# Fitting a minibinder to the loop and helix of CP97

The binder covers a surface of the Pseudomonas protein CP97 made of a loop and a neighboring helix. Both carry tryptophan, with charged side chains nearby. The binder is a 94-residue miniprotein that presents its second and third helices to this surface.

Target sequence: MNIDDDIYVPRLLAEGHLPEGRTLRDYFIAHAPAEPQGWFQPRMPEEPLKKFGGDNGVEYSTFREAKEAGSNSFTQLNVEETENWKREFDKQRYVQWPLAWADAILEARRAATAGKKTPT

Starting binder: MLEELKKAKEKAKSKEEKKLIQMLINAVEYIEKEYIEKDPEEAEFPVEIISGYLRLRLKEAYKNGKISEEAYDEILNLIEFAKNSLHKQVEENQ

Modelled complex:
Amino acid sequence: MNIDDDIYVPRLLAEGHLPEGRTLRDYFIAHAPAEPQGWFQPRMPEEPLKKFGGDNGVEYSTFREAKEAGSNSFTQLNVEETENWKREFDKQRYVQWPLAWADAILEARRAATAGKKTPT
Amino acid sequence: MLEELKKAKEKAKSKEEKKLIQMLINAVEYIEKEYIEKDPEEAEFPVEIISGYLRLRLKEAYKNGKISEEAYDEILNLIEFAKNSLHKQVEENQ
Repeated sequence: MNIDDDIYVPRLLAEGHLPEGRTLRDYFIAHAPAEPQGWFQPRMPEEPLKKFGGDNGVEYSTFREAKEAGSNSFTQLNVEETENWKREFDKQRYVQWPLAWADAILEARRAATAGKKTPT
Repeated sequence: MLEELKKAKEKAKSKEEKKLIQMLINAVEYIEKEYIEKDPEEAEFPVEIISGYLRLRLKEAYKNGKISEEAYDEILNLIEFAKNSLHKQVEENQ
């Protein structure tokens, strides 16, 4: 099969059937916009809160508490954890996008079809 | 209508409810900025697609036990309220 399978797919989509096990959902996944749109929120674990602390790695609520404990600094302790979450978010935004796009279209089509079809 | 959605988020009882309402707020802001402001004649279908996405995420949260039935009904009403308000804005800009 060549890249022109699209000629096949539109006709079978009208009948709700795709050749070779492809679904309508698979078609919309394959034709999703390359760039995720701004309304899309990927499924993610909860974003970790930033933790701040002193030289010894002990967490403090404020710079004053760290200084009184003898620390020369008050910096974020869990930079790697928060940066890993941000990198995973960026990845998941692209990985999940085509599926979310396809499912959103199918849901919009179902709502429109339910409102306009004559009962049979 | 954004003020009403933000108030609903503040009154929501759980973190998952607030997250779902925030997703709706983000979607409304996106539609207003990227479709209604720029190309209102093409905005009706995006409103329907994005509303459908939000209904699917709401249904998933309910099926997974993350929100109560009362929260599901309340947020579904917020989604429909926002969708109808956006369609009205589209009509007013045509």

All structures and binding outcomes here come from computation, not from experiment. Substitutions are always in the binder, and CP97's residues are marked as the target's. Each design is built on and compared with the working design, the best so far, which is initially the starting binder.

## The target loop and its surroundings

Problem: What do Y30I and I50T do to binding?

Solution: Predicted affinity is lower, so neither is kept. Binder Y30 lies against target Q37, G38 and W39, whereas isoleucine reaches only G38. T50 still touches target W39. Elsewhere, binder F45 and I49 gain packing, but R55 loses its salt bridge to target E107. Reduced coverage of the loop may contribute to the decline.

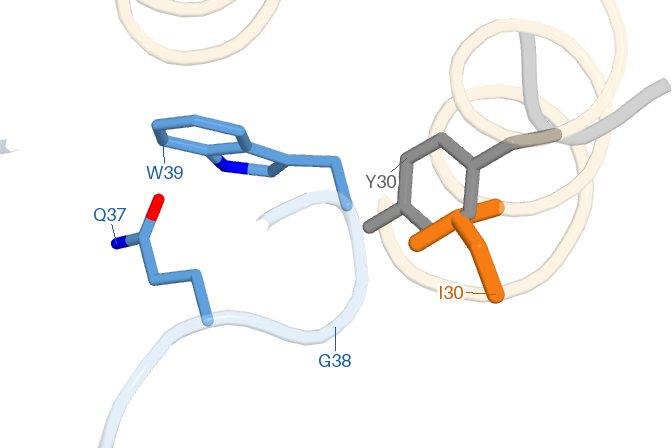
Y30I beside target Q37, G38 and W39, with the old side chain gray, the new one orange and target residues blue. Here and below, any dashes link polar atoms that lie close in one sampled model; the text follows the consensus of the predictions, so the two can differ.

Problem: How does a design with K15N, G52K, Y53G and R55Y fare?

Solution: It is expected to be a much weaker binder and is dropped. No reliable complex emerges, so only the old contacts offer clues. Binder K15 and R55 pair with target E46 and E107, and Y53 rests on target W39 and F40. Both positive charges and that ring are removed, while lysine may crowd position 52.

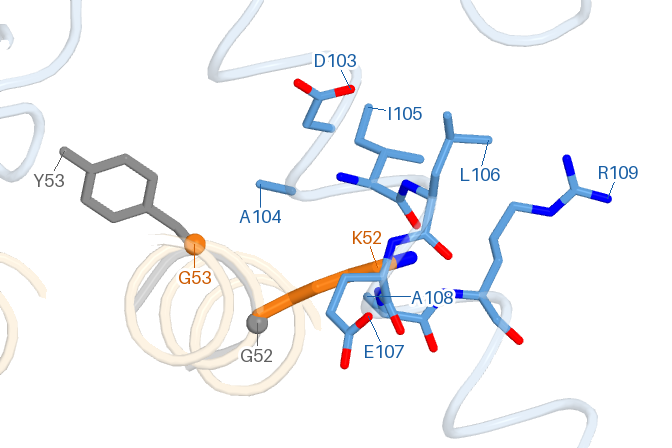
Y53G and G52K, overlaid on the earlier pose, near target A104, E107 and A108.

Problem: What follows from Y53F with E60N?

Solution: The pair is computed to be unfavorable and is set aside. Binder F53 keeps target W39 and F40 and adds A100, but lacks the hydroxyl for tyrosine's hydrogen bond to the target Q41 backbone. N60 merely grazes target R43, where glutamate forms a salt bridge. Either change could be responsible.

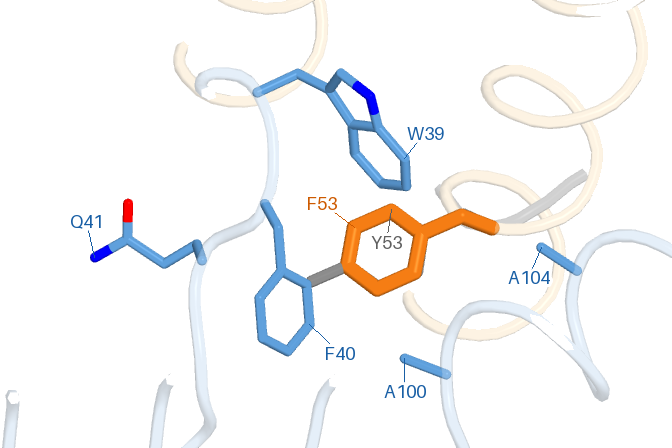
Y53F among target W39, F40, Q41 and A100.

Problem: What is the effect of K15P, M23E, I50G and L56S?

Solution: They are predicted to impair binding severely, with no dependable pose, and are discarded. Binder M23 packs against target Q41, I50 against W39, and L56 against D103 and E107. Removing this nonpolar surface, while adding proline and glycine to helices, plausibly harms both packing and fold.

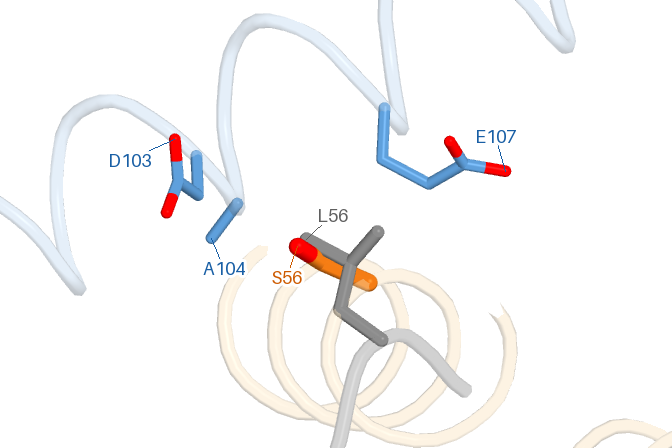
L56S beside target D103, A104 and E107.

## Along the target helix

Problem: How does the binder respond to A27P, Y35M, E48V and I49T?

Solution: Predicted affinity is far lower, and the working design stands. The model cannot place this variant reliably. Of the original residues, only binder I49 has substantial contact, with target W101, A104 and I105. Threonine is more polar than suits that patch, and proline may bend the binder's second helix.

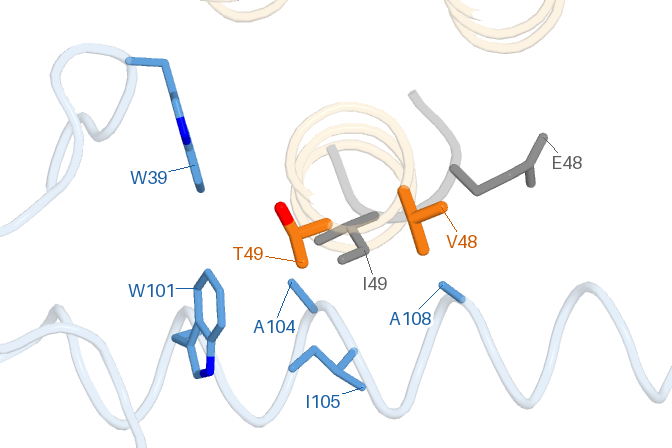
I49T and E48V facing target W101, A104, I105 and A108.

Problem: What happens with I50V and L56Y?

Solution: This design is expected to be a far weaker binder, with an unresolved pose, and is not kept. Valine only trims the binder side chain touching target W39. Tyrosine puts a large, rigid ring where leucine meets target D103 and E107, making it the likelier cause, though it is not tested alone.

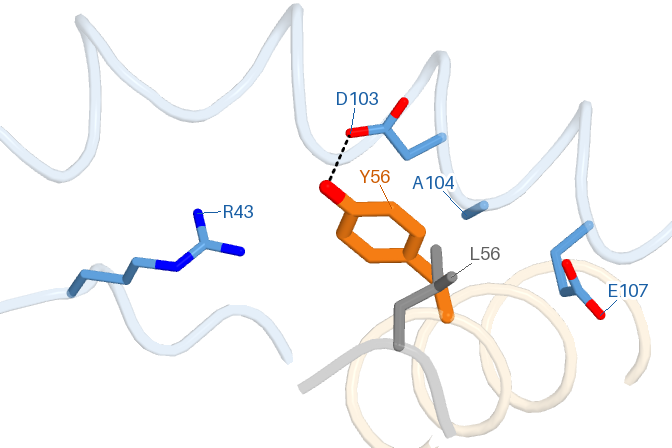
L56Y near target R43, D103 and E107.

Problem: Where do Y35F, R55E, L56F and E60Q lead?

Solution: The set is computed to be highly unfavorable and is dropped. Without a trustworthy pose, explanations are inferences. R55E turns the partner of target E107 into a like charge, E60Q removes the charge paired with target R43, and binder position 56 again receives a ring.

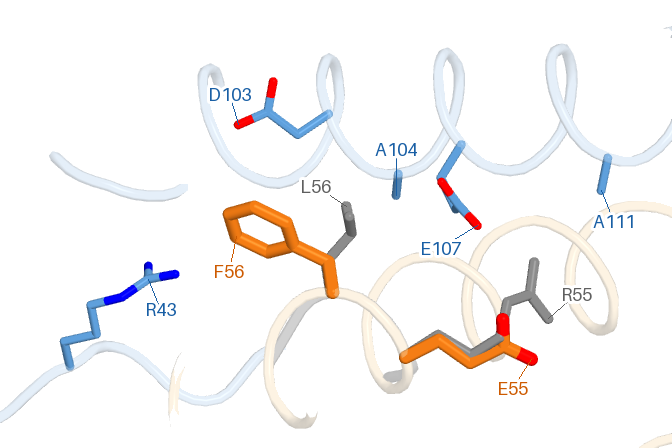
L56F and R55E, overlaid on the earlier pose, near target D103, E107 and A111.

Problem: What comes of K15L, M23P, A27L and I50D?

Solution: Predicted affinity falls sharply, no clear binding arrangement remains, and none is retained. Aspartate replaces a hydrophobic contact with target W39, and burying its charge would be costly. Proline may also disrupt the binder's second helix, and leucine cannot form the salt bridge to target E46.

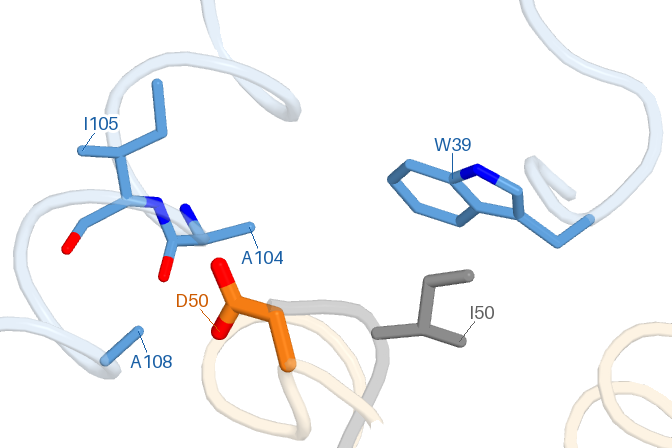
I50D, overlaid on the earlier pose, near target W39, A104 and I105.

## Around target W39 and W101

Problem: How do E42Q and Y53W change the picture?

Solution: They are predicted to improve binding, and both enter the working design. Binder position 42 has no stable target contact before or after, which suggests that tryptophan matters more. W53 keeps target W39 and F40 and packs against Q41 in place of the hydrogen bond. Its broader ring may compensate for that bond in a way phenylalanine cannot. Binder Y30 meanwhile loses contact with target Q37.

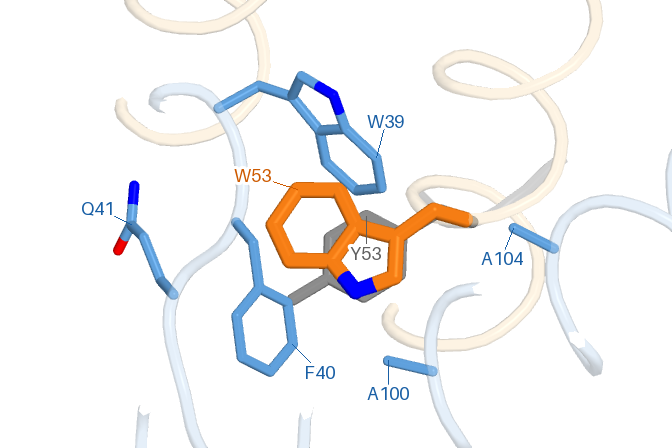
Y53W among target W39, F40, Q41 and A100.

Problem: What results from Y30F and R57P?

Solution: The pair is predicted to impair binding greatly, leaving the pose uncertain, and is discarded. Binder R57 hydrogen-bonds to the target Q41 backbone. Proline removes that bond and probably distorts the helix carrying W53 and L56. Y30F, beside target G38 and W39, is chemically milder.

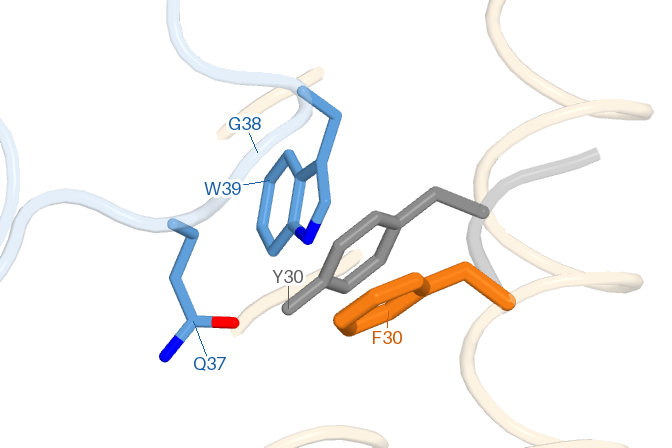
Y30F beside target Q37, G38 and W39.

Problem: How does the design with I49K, G52D, L56S and R57A compare?

Solution: It is expected to be a much weaker binder and is not carried forward. No convincing complex forms in the model. Lysine brings charge to the hydrophobic target W101 and I105, while aspartate would sit near target E107. The packing of binder L56 and the hydrogen bond of R57 are probably lost too.

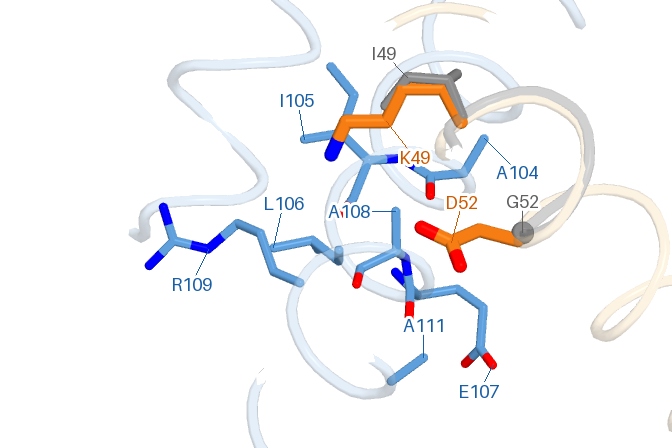
I49K and G52D, overlaid on the earlier pose, near target A104, I105 and E107.

Problem: What do P46M, I49V, I50A and G52A produce?

Solution: Predicted affinity is higher, and all four join the working design. Binder M46 packs against target Q37 and W39, where proline has no steady contact. V49 keeps target W101 and I105 and adds W39, which A50 still touches. A52 rests against target A104, E107 and A108, a surface glycine hardly reaches.

Binder F45 also gains target W101 and I105, and Y35 hydrogen-bonds to target Q37, although R55 loses some packing on target E107. Smaller side chains may let the helix settle more snugly, and replacing proline and glycine may stabilize it. No single substitution can take the credit.

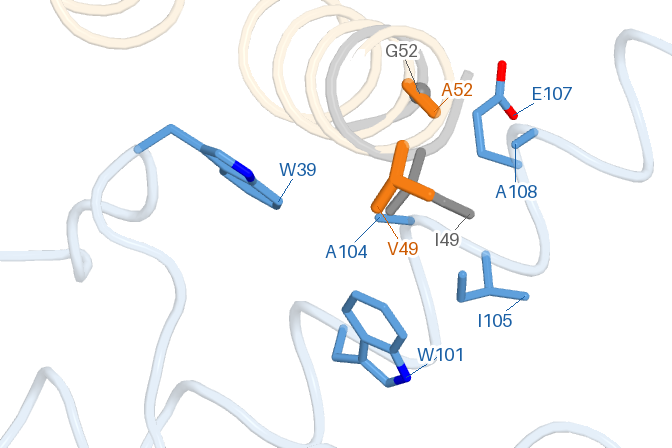
I49V and G52A against target W39, W101, A104, I105, E107 and A108.

## The rim and center of the interface

Problem: What is the effect of S14T and E44P?

Solution: Predicted affinity is essentially unchanged, so the working design stays. Neither binder position has a lasting target contact before or after. Proline may be tolerated because position 44 lies near the start of its helix.

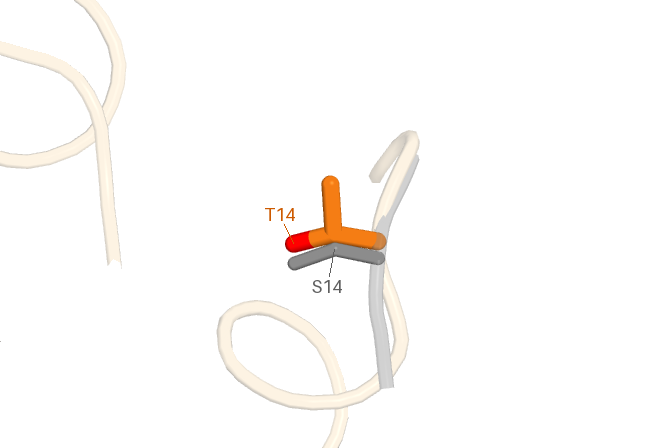
S14T, with no target residue close enough to be drawn.

Problem: What happens with K15N, Y35T, L56W and R57D?

Solution: The combination is computed to be strongly unfavorable, gives no reliable pose, and is dropped. It removes the binder side chains that bond to target E46, Q37 and the Q41 backbone. Tryptophan may also be too bulky for leucine's place against target D103 and E107.

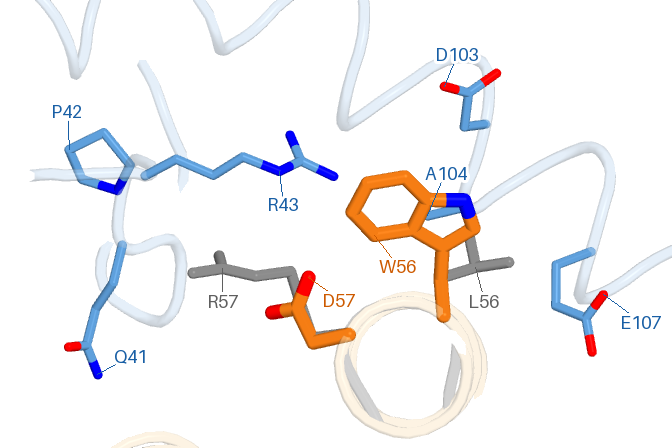
L56W and R57D, overlaid on the earlier pose, near target Q41, R43, D103 and E107.

Problem: How do M23W, Y30F, A52R and W53L affect binding?

Solution: They are predicted to impair it heavily, and none is kept. The binder's placement becomes uncertain. Arginine probably cannot fit where binder A52 meets the target helix, and leucine offers target W39, F40 and Q41 less surface than tryptophan does.

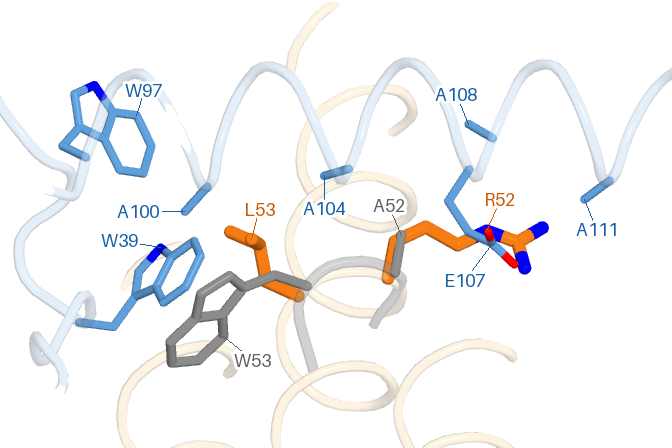
W53L and A52R near target W39, A100, A104, E107 and A108.

Problem: What follows from K15Y and E60R?

Solution: The pair is computed to be about neutral and is not adopted. Binder Y15 packs against target E46, and R60 against target R43 despite their like charges, replacing both salt bridges. Binder M46 gains target W101, and R57's charge is no longer close to target R43. These shifts may offset the losses, so neither bridge appears essential.

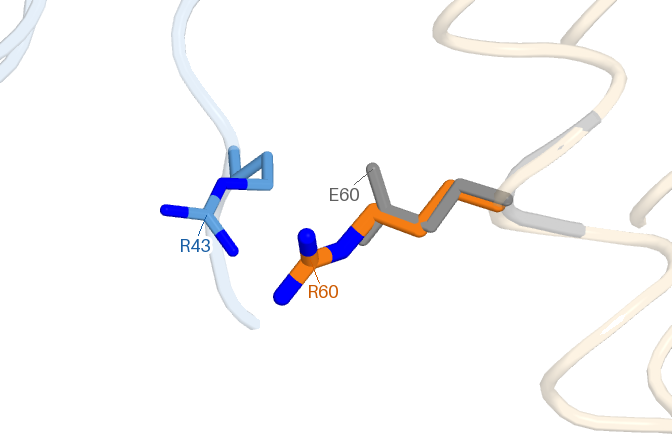
E60R beside target R43.

Problem: What do Y30W and R57E do?

Solution: Predicted affinity stays about level, and the working design is retained. Binder W30 keeps target G38 and W39 and adds a hydrogen bond to Q37, while A27 gains packing on target W39. E57 trades the hydrogen bond to the target Q41 backbone for a salt bridge with target R43. The contacts do not explain why these additions bring no net gain.

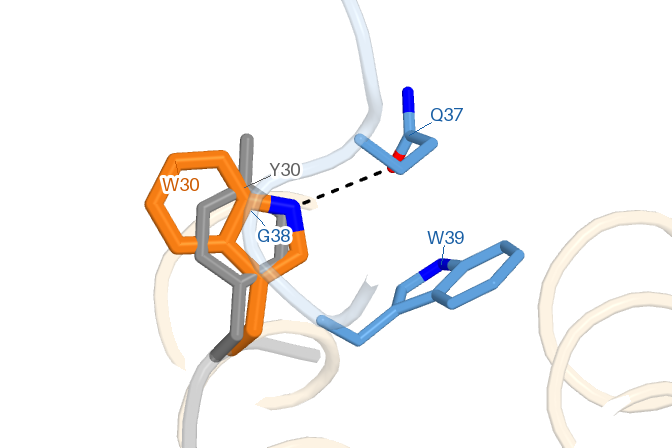
Y30W beside target Q37, G38 and W39.

Problem: How does a design with F45M, V49P, R55G and L56E fare?

Solution: It is expected to be a far weaker binder, lacks a dependable pose, and is discarded. Binder F45 and V49 cover target W101 and I105, and proline probably distorts this stretch of helix. Glycine removes the salt bridge to target E107, while glutamate at 56 would face the acidic target D103 and E107.

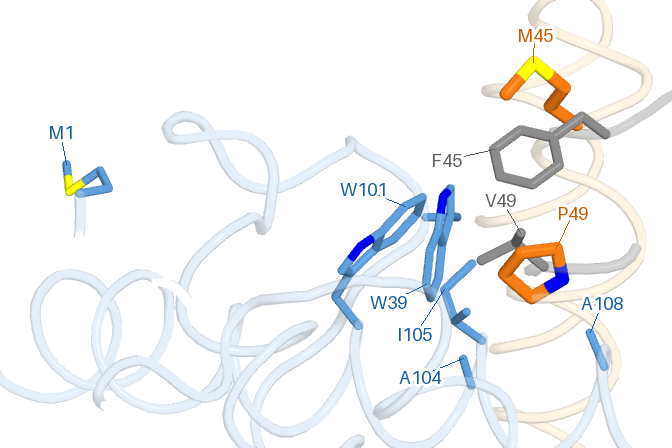
V49P and F45M near target W39, W101 and I105.

## What this surface wants from a binder

The best design overall carries E42Q, P46M, I49V, I50A, G52A and Y53W. Its interface is confidently modelled, and it is expected to be a stronger binder than the start.

Final binder: MLEELKKAKEKAKSKEEKKLIQMLINAVEYIEKEYIEKDPEQAEFMVEVASAWLRLRLKEAYKNGKISEEAYDEILNLIEFAKNSLHKQVEENQ

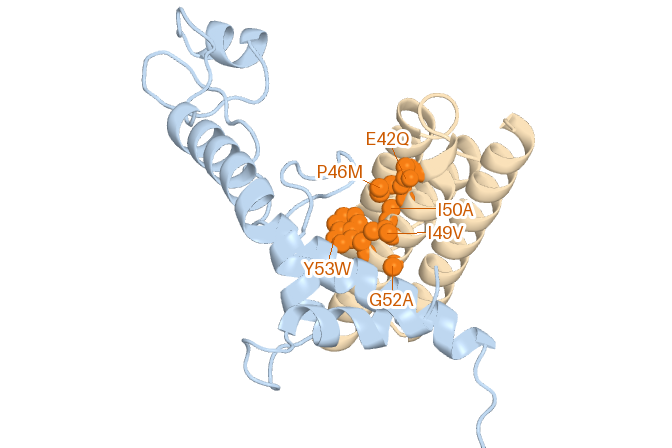
The final complex, with the target pale blue, the binder pale orange and side chains that differ from the start as orange spheres.

The predictions favor a hydrophobic core on the binder's third helix. Tryptophan at 53 covers target W39, F40 and Q41, methionine at 46 meets target Q37 and W39, and F45 and V49 cover target W101 and I105. Small alanines suit binder positions 50 and 52. From the second helix, an aromatic ring at 30 covers the target loop, and Y35 hydrogen-bonds to target Q37.

Beside target D103 and E107, the predictions favor keeping binder L56 and R55. Every design replacing either is computed to be much weaker, though always alongside other substitutions. The rim appears more forgiving, as binder positions 15, 57 and 60 accept some changes in charge.

The computed results argue against charges at binder positions 49, 50 and 52, rings at 56, smaller side chains at 53, and proline in the middle of either contacting helix.